Scientist: The target is a CoA-binding protein from Acidimicrobiales: MNTFGKFPGGRDVPDIATIERFLAEPHIGFIGASRNPREFANGVYRHLRDDGRILHPVHPEADEIEADPCVATVADLPDTVRAVLVMLDAERARDVVDQCIDRGIDIIWLHRGAGAGAVSPDAIAACRAAGVAVVDGACPMMFAEPVGWFHRVHRRLAGRRFVPVPN

The starting minibinder is: DEEEEEEDEKNLKKLLKVLEEDDADYDNRDESYSVIAKISDDESEDEDFFYQSILYTFDYYGGLEELLELLKEVA

In silico complex, binder last:
């Protein structure tokens, strides 16, 4: 079933207050960037860092990501990190969310993977049950200044109508 | 900003024209880059990232044709 963006309770779009809270964090754990700087996630990484944030990449094998020192797991993140951005497929996001909750992370941004499906209903539910704030499915490029014209258009499209198209 | 929104619509229309007129293979960087670079006119020095943002957005909506239809409704 290919459902695009139907939001229970009408227009349950990403909560802008939660997005702004996340983007105000000076330290962000970043999961999903790779050693290949041409990946989309690496561009998001650089965008957030260029605005003055301190990013802490997490990667199981890399020593560095985008020239920043990398830790192997969420458990290894410094205590200063209270916010984590997850740019993984929904399949892998749940384990990472569980690690973030165990680590005491206060706010998690779940950037969805490719396709029309939800990010991970189980991961979202786990955050809410643990009292962890969650940004569900929005792209950071739509909100993290400077916001380019294409992402402004994307934000307008996302706000218009996310009605599932049943087939 | 009213001037910003008009410029965004102008840029969107340029993008749509490019995508409809060229059977662009977004994995073919030489041709797709040249075409998309003409419409990427902000101060960003990272044209690779702009191009990847477009590809990611296509995947987000389920493919190029699906996104084109939605963008035409906005434009």
């Amino acid at each position: 079933m290919n459902t695009f963006g139907k939001f229970p309770g009408g227009r349950d779009v990403p909560d802008i207050a939660t997005i702004e809270r996340f983007l105000a964090e000076p330290h962000i754990g970043f999961i999903g960037a790779s050693r290949n700087p041409r990946e989309f996630a690496n561009g998001v990484y650089r965008h957030l860092r260029d605005d003055g944030r301190i990013l802490h990449p997490v990667h199981p094998e890399a020593d560095e990501i985008e020239a920043d020192p990398c830790v192997a797991t969420v458990a290894d993140l410094p205590d200063t990190v209270r916010a984590v951005l997850v740019m993984l497929d929904a399949e892998r996001a749940r384990d990472v969310v569980d690690q973030c909750i165990d680590r005491g992370i206060d706010i998690i941004w779940l950037h969805r993977g490719a396709g029309a499906g939800a990010v991970s209903p189980d991961a979202i539910a786990a955050c809410r049950a643990a009292g962890v704030a969650v940004v569900d499915g929005a792209c950071p490029m739509m909100f993290a200044e400077p916001v380019g014209w294409f992402h402004r258009v994307h934000r307008r499209l996302a706000g218009r109508r996310f009605v599932p198209v049943p087939n | 900003d009213e001037e910003e929104e008009e410029e965004d619509e102008k840029n969107l229309k340029k993008l749509l024209k490019v995508l409809e007129e060229d059977d662009a293979d977004y994995d073919n960087r030489d041709e797709s880059y040249s075409v998309i670079a003409k419409i990427s006119d902000d101060e960003s020095e990272d044209e690779d990232f702009f191009y990847q943002s477009i590809l990611y957005t296509f995947d987000y909506y389920g493919g190029l044709e699906e996104l084109l239809e939605l963008l035409k409704e906005v434009a």

Colleague: Nothing here is measured; all structures and effects on binding are a model's predictions.

Scientist: The first trial changes binder aspartate 8 to serine and glutamate 73 to methionine. Asp8 packs on target Trp149 and pairs with Arg152; Glu73 grazes Arg160. Is predicted binding better, worse or the same?

Colleague: Worse, so the starting design remains the baseline. The binder cannot be placed reliably. Losing acids beside target arginines may be the cause.

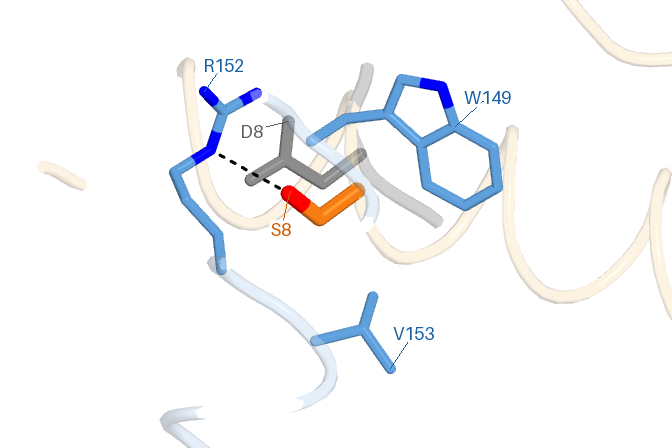
Aspartate 8 to serine near target Trp149 and Arg152, with the old side chain gray, the new orange and target residues blue. Only one of the repeated predictions is pictured each time, with dashes for its possible hydrogen bonds; the discussion ignores those that don't recur across predictions.

Scientist: What are phenylalanine 49 to tyrosine and leucine 67 to isoleucine likely to do to binding? Phe49, in helix 3, lies against target Phe40, Gly43, Val44 and Met141; Leu67 has no steady contact.

Colleague: Likely diminish it, and the pose becomes uncertain. That greasy pocket may not accommodate a hydroxyl, though either mutation could be responsible.

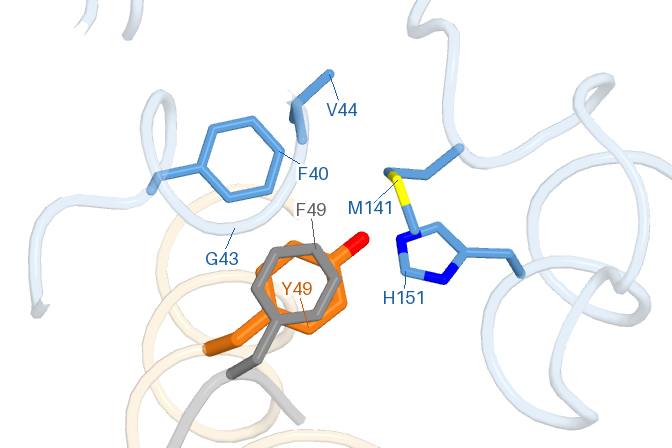
Phenylalanine 49 to tyrosine, with target Phe40, Gly43, Val44 and Met141.

Scientist: What's the likely effect of aspartate 46 to valine with tyrosine 60 to arginine? Asp46, in a loop, pairs with target Arg46; Tyr60 rests on target Phe4 and Arg112.

Colleague: Likely a loss in binding, with no trustworthy pose. Removing an acid and adding a base probably suits this arginine-rich surface poorly.

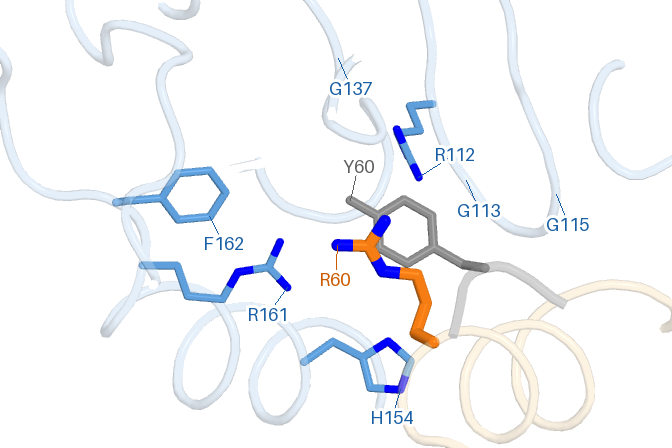
Tyrosine 60 to arginine, with target Arg112, His154 and Arg161.

Scientist: Take isoleucine 39 to leucine and isoleucine 54 to glutamate. Ile39 brushes target Trp149, and Ile54 packs on Phe150. Better, worse or the same?

Colleague: Worse, by prediction, and no clear pose emerges. A charge against Phe150's nonpolar ring is the likelier problem.

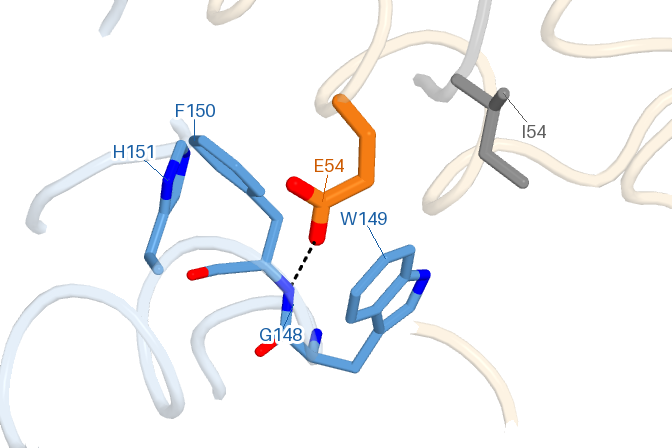
Isoleucine 54 to glutamate, with target Trp149, Phe150 and His151.

Scientist: What are isoleucine 54 to valine and tyrosine 60 to glutamate likely to do? They replace the residues touching target Phe150, and Phe4 and Arg112, respectively.

Colleague: Likely enhance binding, making this the baseline. Val54 still packs on Phe150, while Glu60 hydrogen-bonds to target His154. Staying nonpolar at 54 and adding an acid near arginines both seem suitable, though their effects cannot be separated.

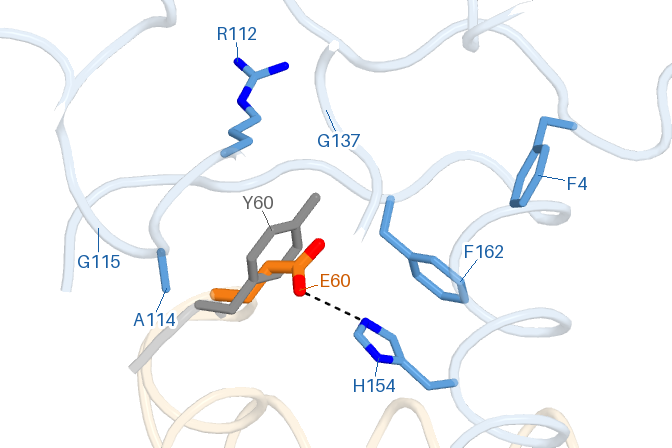
Tyrosine 60 to glutamate, with target Phe4, Arg112 and His154.

Scientist: What's the likely effect of aspartate 48 to glutamate with threonine 57 to valine? Asp48 forms a salt bridge with target Arg38; Thr57 sits on Phe150 and His154.

Colleague: Likely a gain, and both carry forward. Glu48 packs on Arg38 without the bridge, and Val57 keeps threonine's partners. Swapping hydroxyl for methyl may suit those rings. Binder Glu73 also gains a salt bridge with target Arg160.

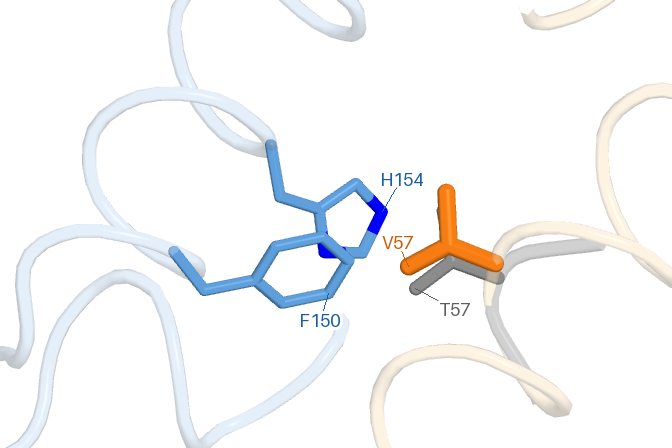
Threonine 57 to valine, with target Phe150 and His154.

Scientist: Now isoleucine 39 to leucine, beside target Trp149, comes with valine 74 to leucine. Val74, in helix 4, touches target Leu157 and Arg160 and makes a backbone hydrogen bond to Arg156. How does this compare?

Colleague: Better in the prediction, so both join the baseline. Leu39 still only skims Trp149, while Leu74 packs on Arg156 and Leu157, perhaps helped by its longer reach. Leucine's acceptance at 39 also points to Glu54 as the earlier problem.

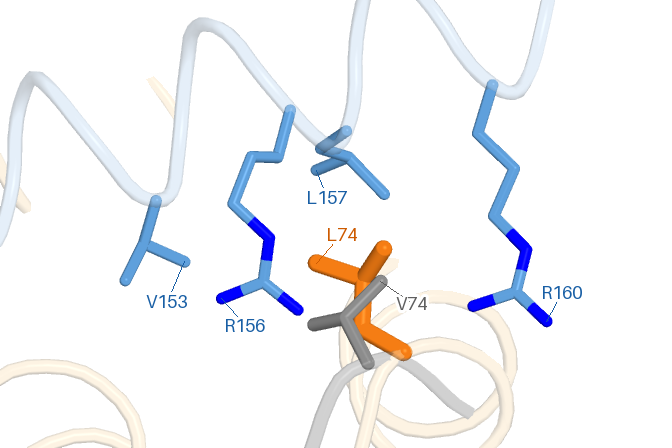
Valine 74 to leucine, with target Arg156, Leu157 and Arg160.

Scientist: What are aspartate 42 to alanine and leucine 70 to tyrosine likely to do? Asp42 has no lasting contact; Leu70 lightly touches target Leu157 and Arg161.

Colleague: Likely diminish binding greatly. Ala42 stays clear and Tyr70 packs on target His154 and Leu157, but binder Glu9 loses its bridge to Arg156, and Glu48 leaves Arg38. The ring or the altered loop may disturb the fit.

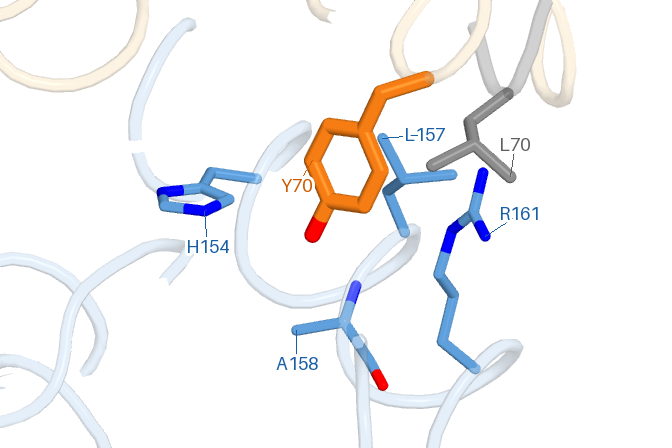
Leucine 70 to tyrosine, with target His154, Leu157 and Arg161.

Scientist: What's the likely effect of arginine 29 to alanine with leucine 71 to methionine? Arg29 sits near the like charge of target Arg38; Leu71 packs on Leu157.

Colleague: Likely a loss. Ala29 removes the repulsion and Met71 still reaches Leu157, though binder Tyr56 loses a hydrogen bond to target Arg112. The contacts offer no clear explanation.

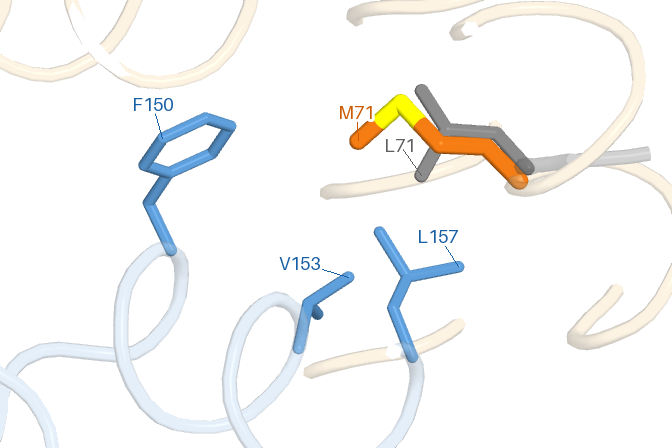
Leucine 71 to methionine, with target Phe150, Val153 and Leu157.

Scientist: Consider tyrosine 61 to glutamine and glutamate 73 to tyrosine. Tyr61 lies on target Leu157 and Arg161; Glu73 just reaches Arg160. Better, worse or the same?

Colleague: Far worse, the model predicts. Gln61 hydrogen-bonds to Arg161 and Tyr73 packs on Arg160. That probably fails to repay the lost packing on Leu157 and the lost negative charge.

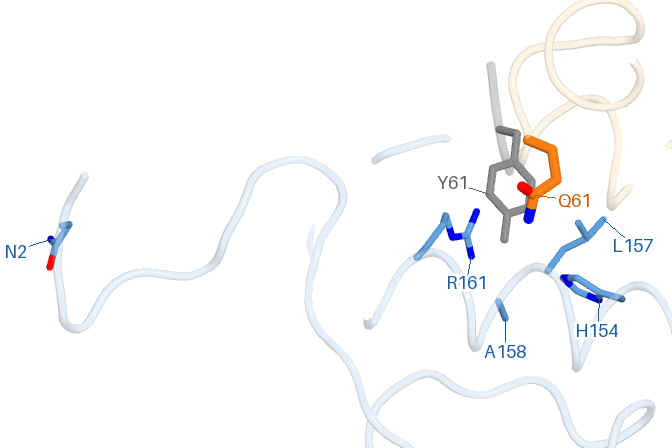
Tyrosine 61 to glutamine, with target His154, Leu157 and Arg161.

Scientist: What are glutamine 52 to histidine and tyrosine 61 to phenylalanine likely to do? Gln52 packs on target Arg38 and Phe40, and Tyr61 on Leu157 and Arg161.

Colleague: Likely diminish binding sharply. His52 hardly reaches its partners, and binder Glu9 loses its salt bridge. Phe61 keeps its packing and adds target His154, so weaker contact at 52 or the missing hydroxyl may be responsible.

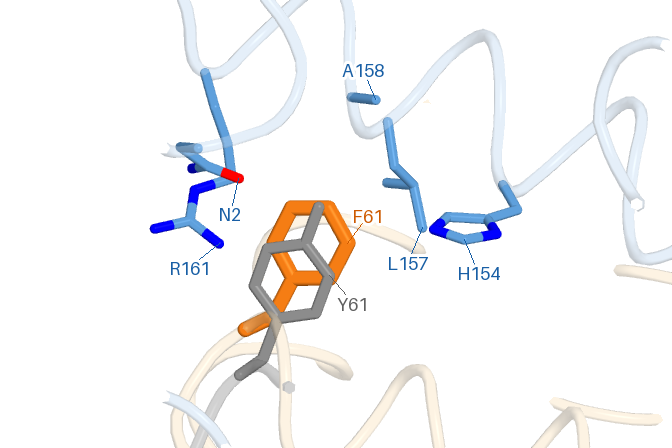
Tyrosine 61 to phenylalanine, with target His154, Leu157 and Arg161.

Scientist: What's the likely effect of leucine 12 to alanine with serine 53 to threonine? Leu12, in helix 1, meets target Val153; Ser53 lies against Phe40 and Phe150.

Colleague: Likely a large loss. Ala12 still touches Val153, but offers less nonpolar surface. Thr53 contacts Phe150 and His151 and leaves Phe40, so its extra methyl may crowd a tight spot.

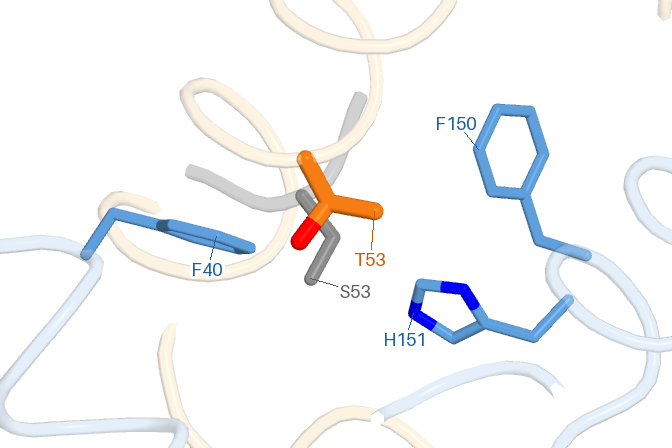
Serine 53 to threonine, with target Phe40, Phe150 and His151.

Scientist: How do glutamate 9 to leucine and glutamate 48 to arginine compare with the baseline? Glu9 pairs with target Arg156; Glu48 rests on Arg38.

Colleague: Predicted binding is much worse. Leu9 packs on target Trp149, and Arg48 puts positive charge against Arg38. The binder shifts, breaking its Asp8 bridge to target Arg152. Poorer charge matching is a plausible cause.

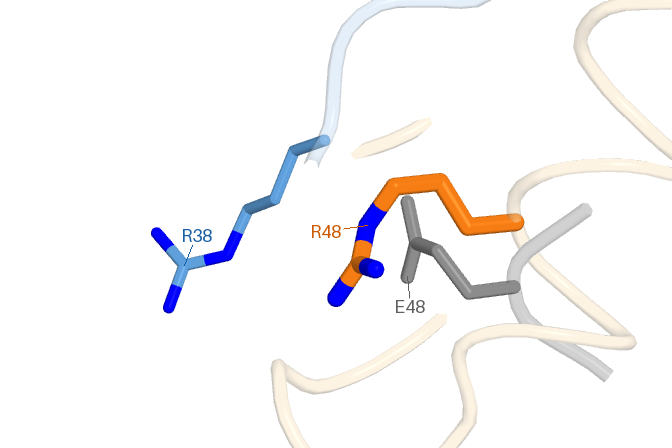
Glutamate 48 to arginine, with target Arg38.

Scientist: What are leucine 16 to isoleucine and tyrosine 56 to glutamate likely to do? Leu16 has no steady contact. Tyr56 packs on target Phe40 and His111 and hydrogen-bonds to His111 and Arg112.

Colleague: Likely enhance binding, giving a new baseline. Ile16 stays off the target, and Glu56 keeps only the Phe40 contact. The contacts don't explain the gain, though an acid may suit the positive surroundings.

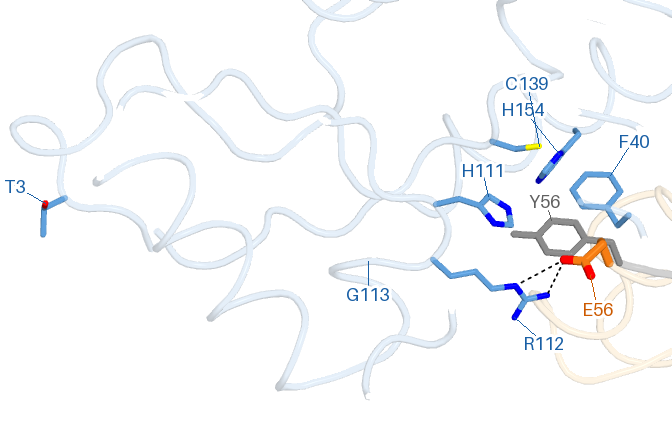
Tyrosine 56 to glutamate, with target Phe40, His111 and Arg112.

Scientist: What's the likely effect of aspartate 41 to glutamate with leucine 70 to tyrosine? Asp41 makes no regular contact, and Leu70 grazes target Leu157.

Colleague: Likely no real change, so the baseline stands. Glu41 stays clear, and Tyr70 only brushes target Thr3 and Leu157. The earlier loss with Tyr70 may therefore reflect Ala42, or the ring's different placement in that design.

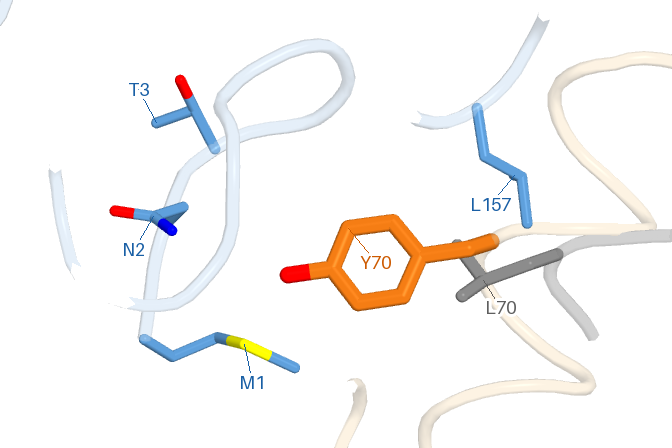
Leucine 70 to tyrosine, with target Thr3 and Leu157.

Scientist: Take glutamate 9 to glutamine with glutamate 48 to arginine, replacing the partners of target Arg156 and Arg38. Better, worse or the same?

Colleague: Far worse, as modelled. Gln9 hydrogen-bonds to Arg156 without the charge pairing, Arg48 again faces Arg38, and binder Asp46 loses its bridge to target Arg46. Charge seems to matter, but both Arg48 trials also remove Glu9, so the blame cannot be divided.

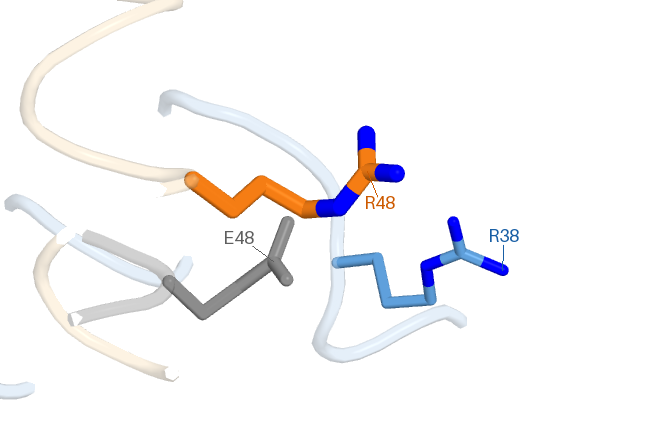
Glutamate 48 to arginine, with target Arg38.

Scientist: What are glutamine 52 to arginine and valine 54 to lysine likely to do? Gln52 touches target Phe40, and Val54 touches Phe150.

Colleague: Likely diminish binding substantially. Arg52 hydrogen-bonds to the backbone of target Arg38, and Lys54 still meets Phe150, but binder Phe50 loses Trp149 and Ser53 loses Phe150. Added positive charge probably unsettles this aromatic patch.

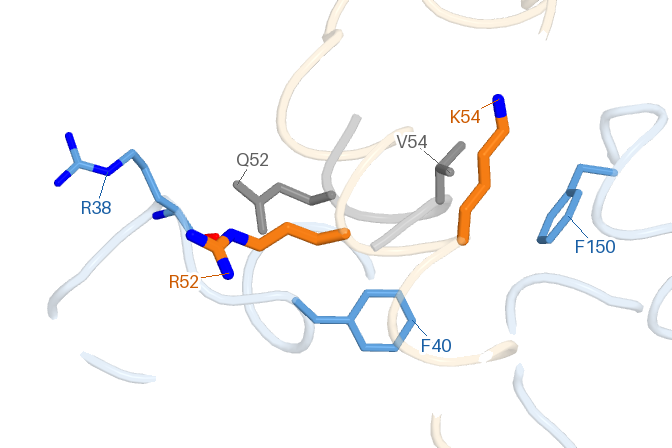
Glutamine 52 to arginine and valine 54 to lysine, with target Arg38, Phe40 and Phe150.

Scientist: Which design is best overall?

Colleague: The one carrying Ile16, Leu39, Glu48, Val54, Glu56, Val57, Glu60 and Leu74. It is predicted to bind far better than the start, with a confidently modelled interface.

Its sequence is: DEEEEEEDEKNLKKLIKVLEEDDADYDNRDESYSVIAKLSDDESEDEEFFYQSVLEVFDEYGGLEELLELLKELA

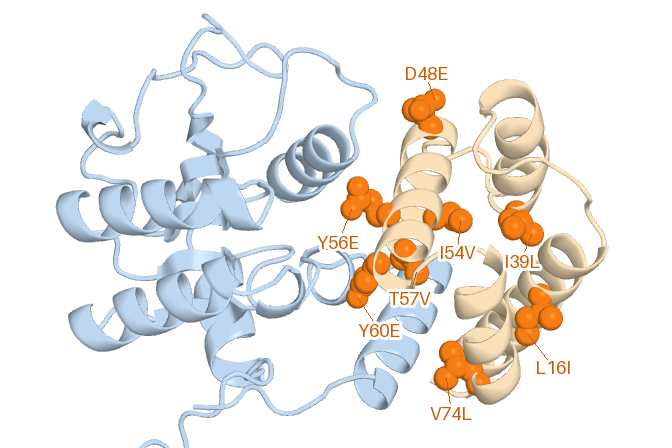
The final complex, with the target pale blue, the binder pale orange and side chains differing from the start as orange spheres.

Scientist: So what does this target want from a binder?

Colleague: The predictions favor a nonpolar center with acids around it. In helix 3, binder Phe49 fills the pocket by target Phe40 and Met141, while Phe50, a small Ser53, Val54 and Val57 cover Phe150. Binder Leu12 and Leu15 meet target Val153, Trp149 and Phe150, and binder Tyr61, Leu71 and Leu74 gather around Leu157.

At the edges, they favor acids at binder positions 4 and 8 for target Arg152, 9 for Arg156, 46 for Arg46 and 48 for Arg38, plus glutamates at 56 and 60.

They disfavor either charge at 54, arginine at 48, 52 or 60, a hydroxyl added at 49, shrinking Leu12, enlarging Ser53, and replacing Gln52 or Tyr61. Since the mutations all come in pairs, each single-position preference remains an inference.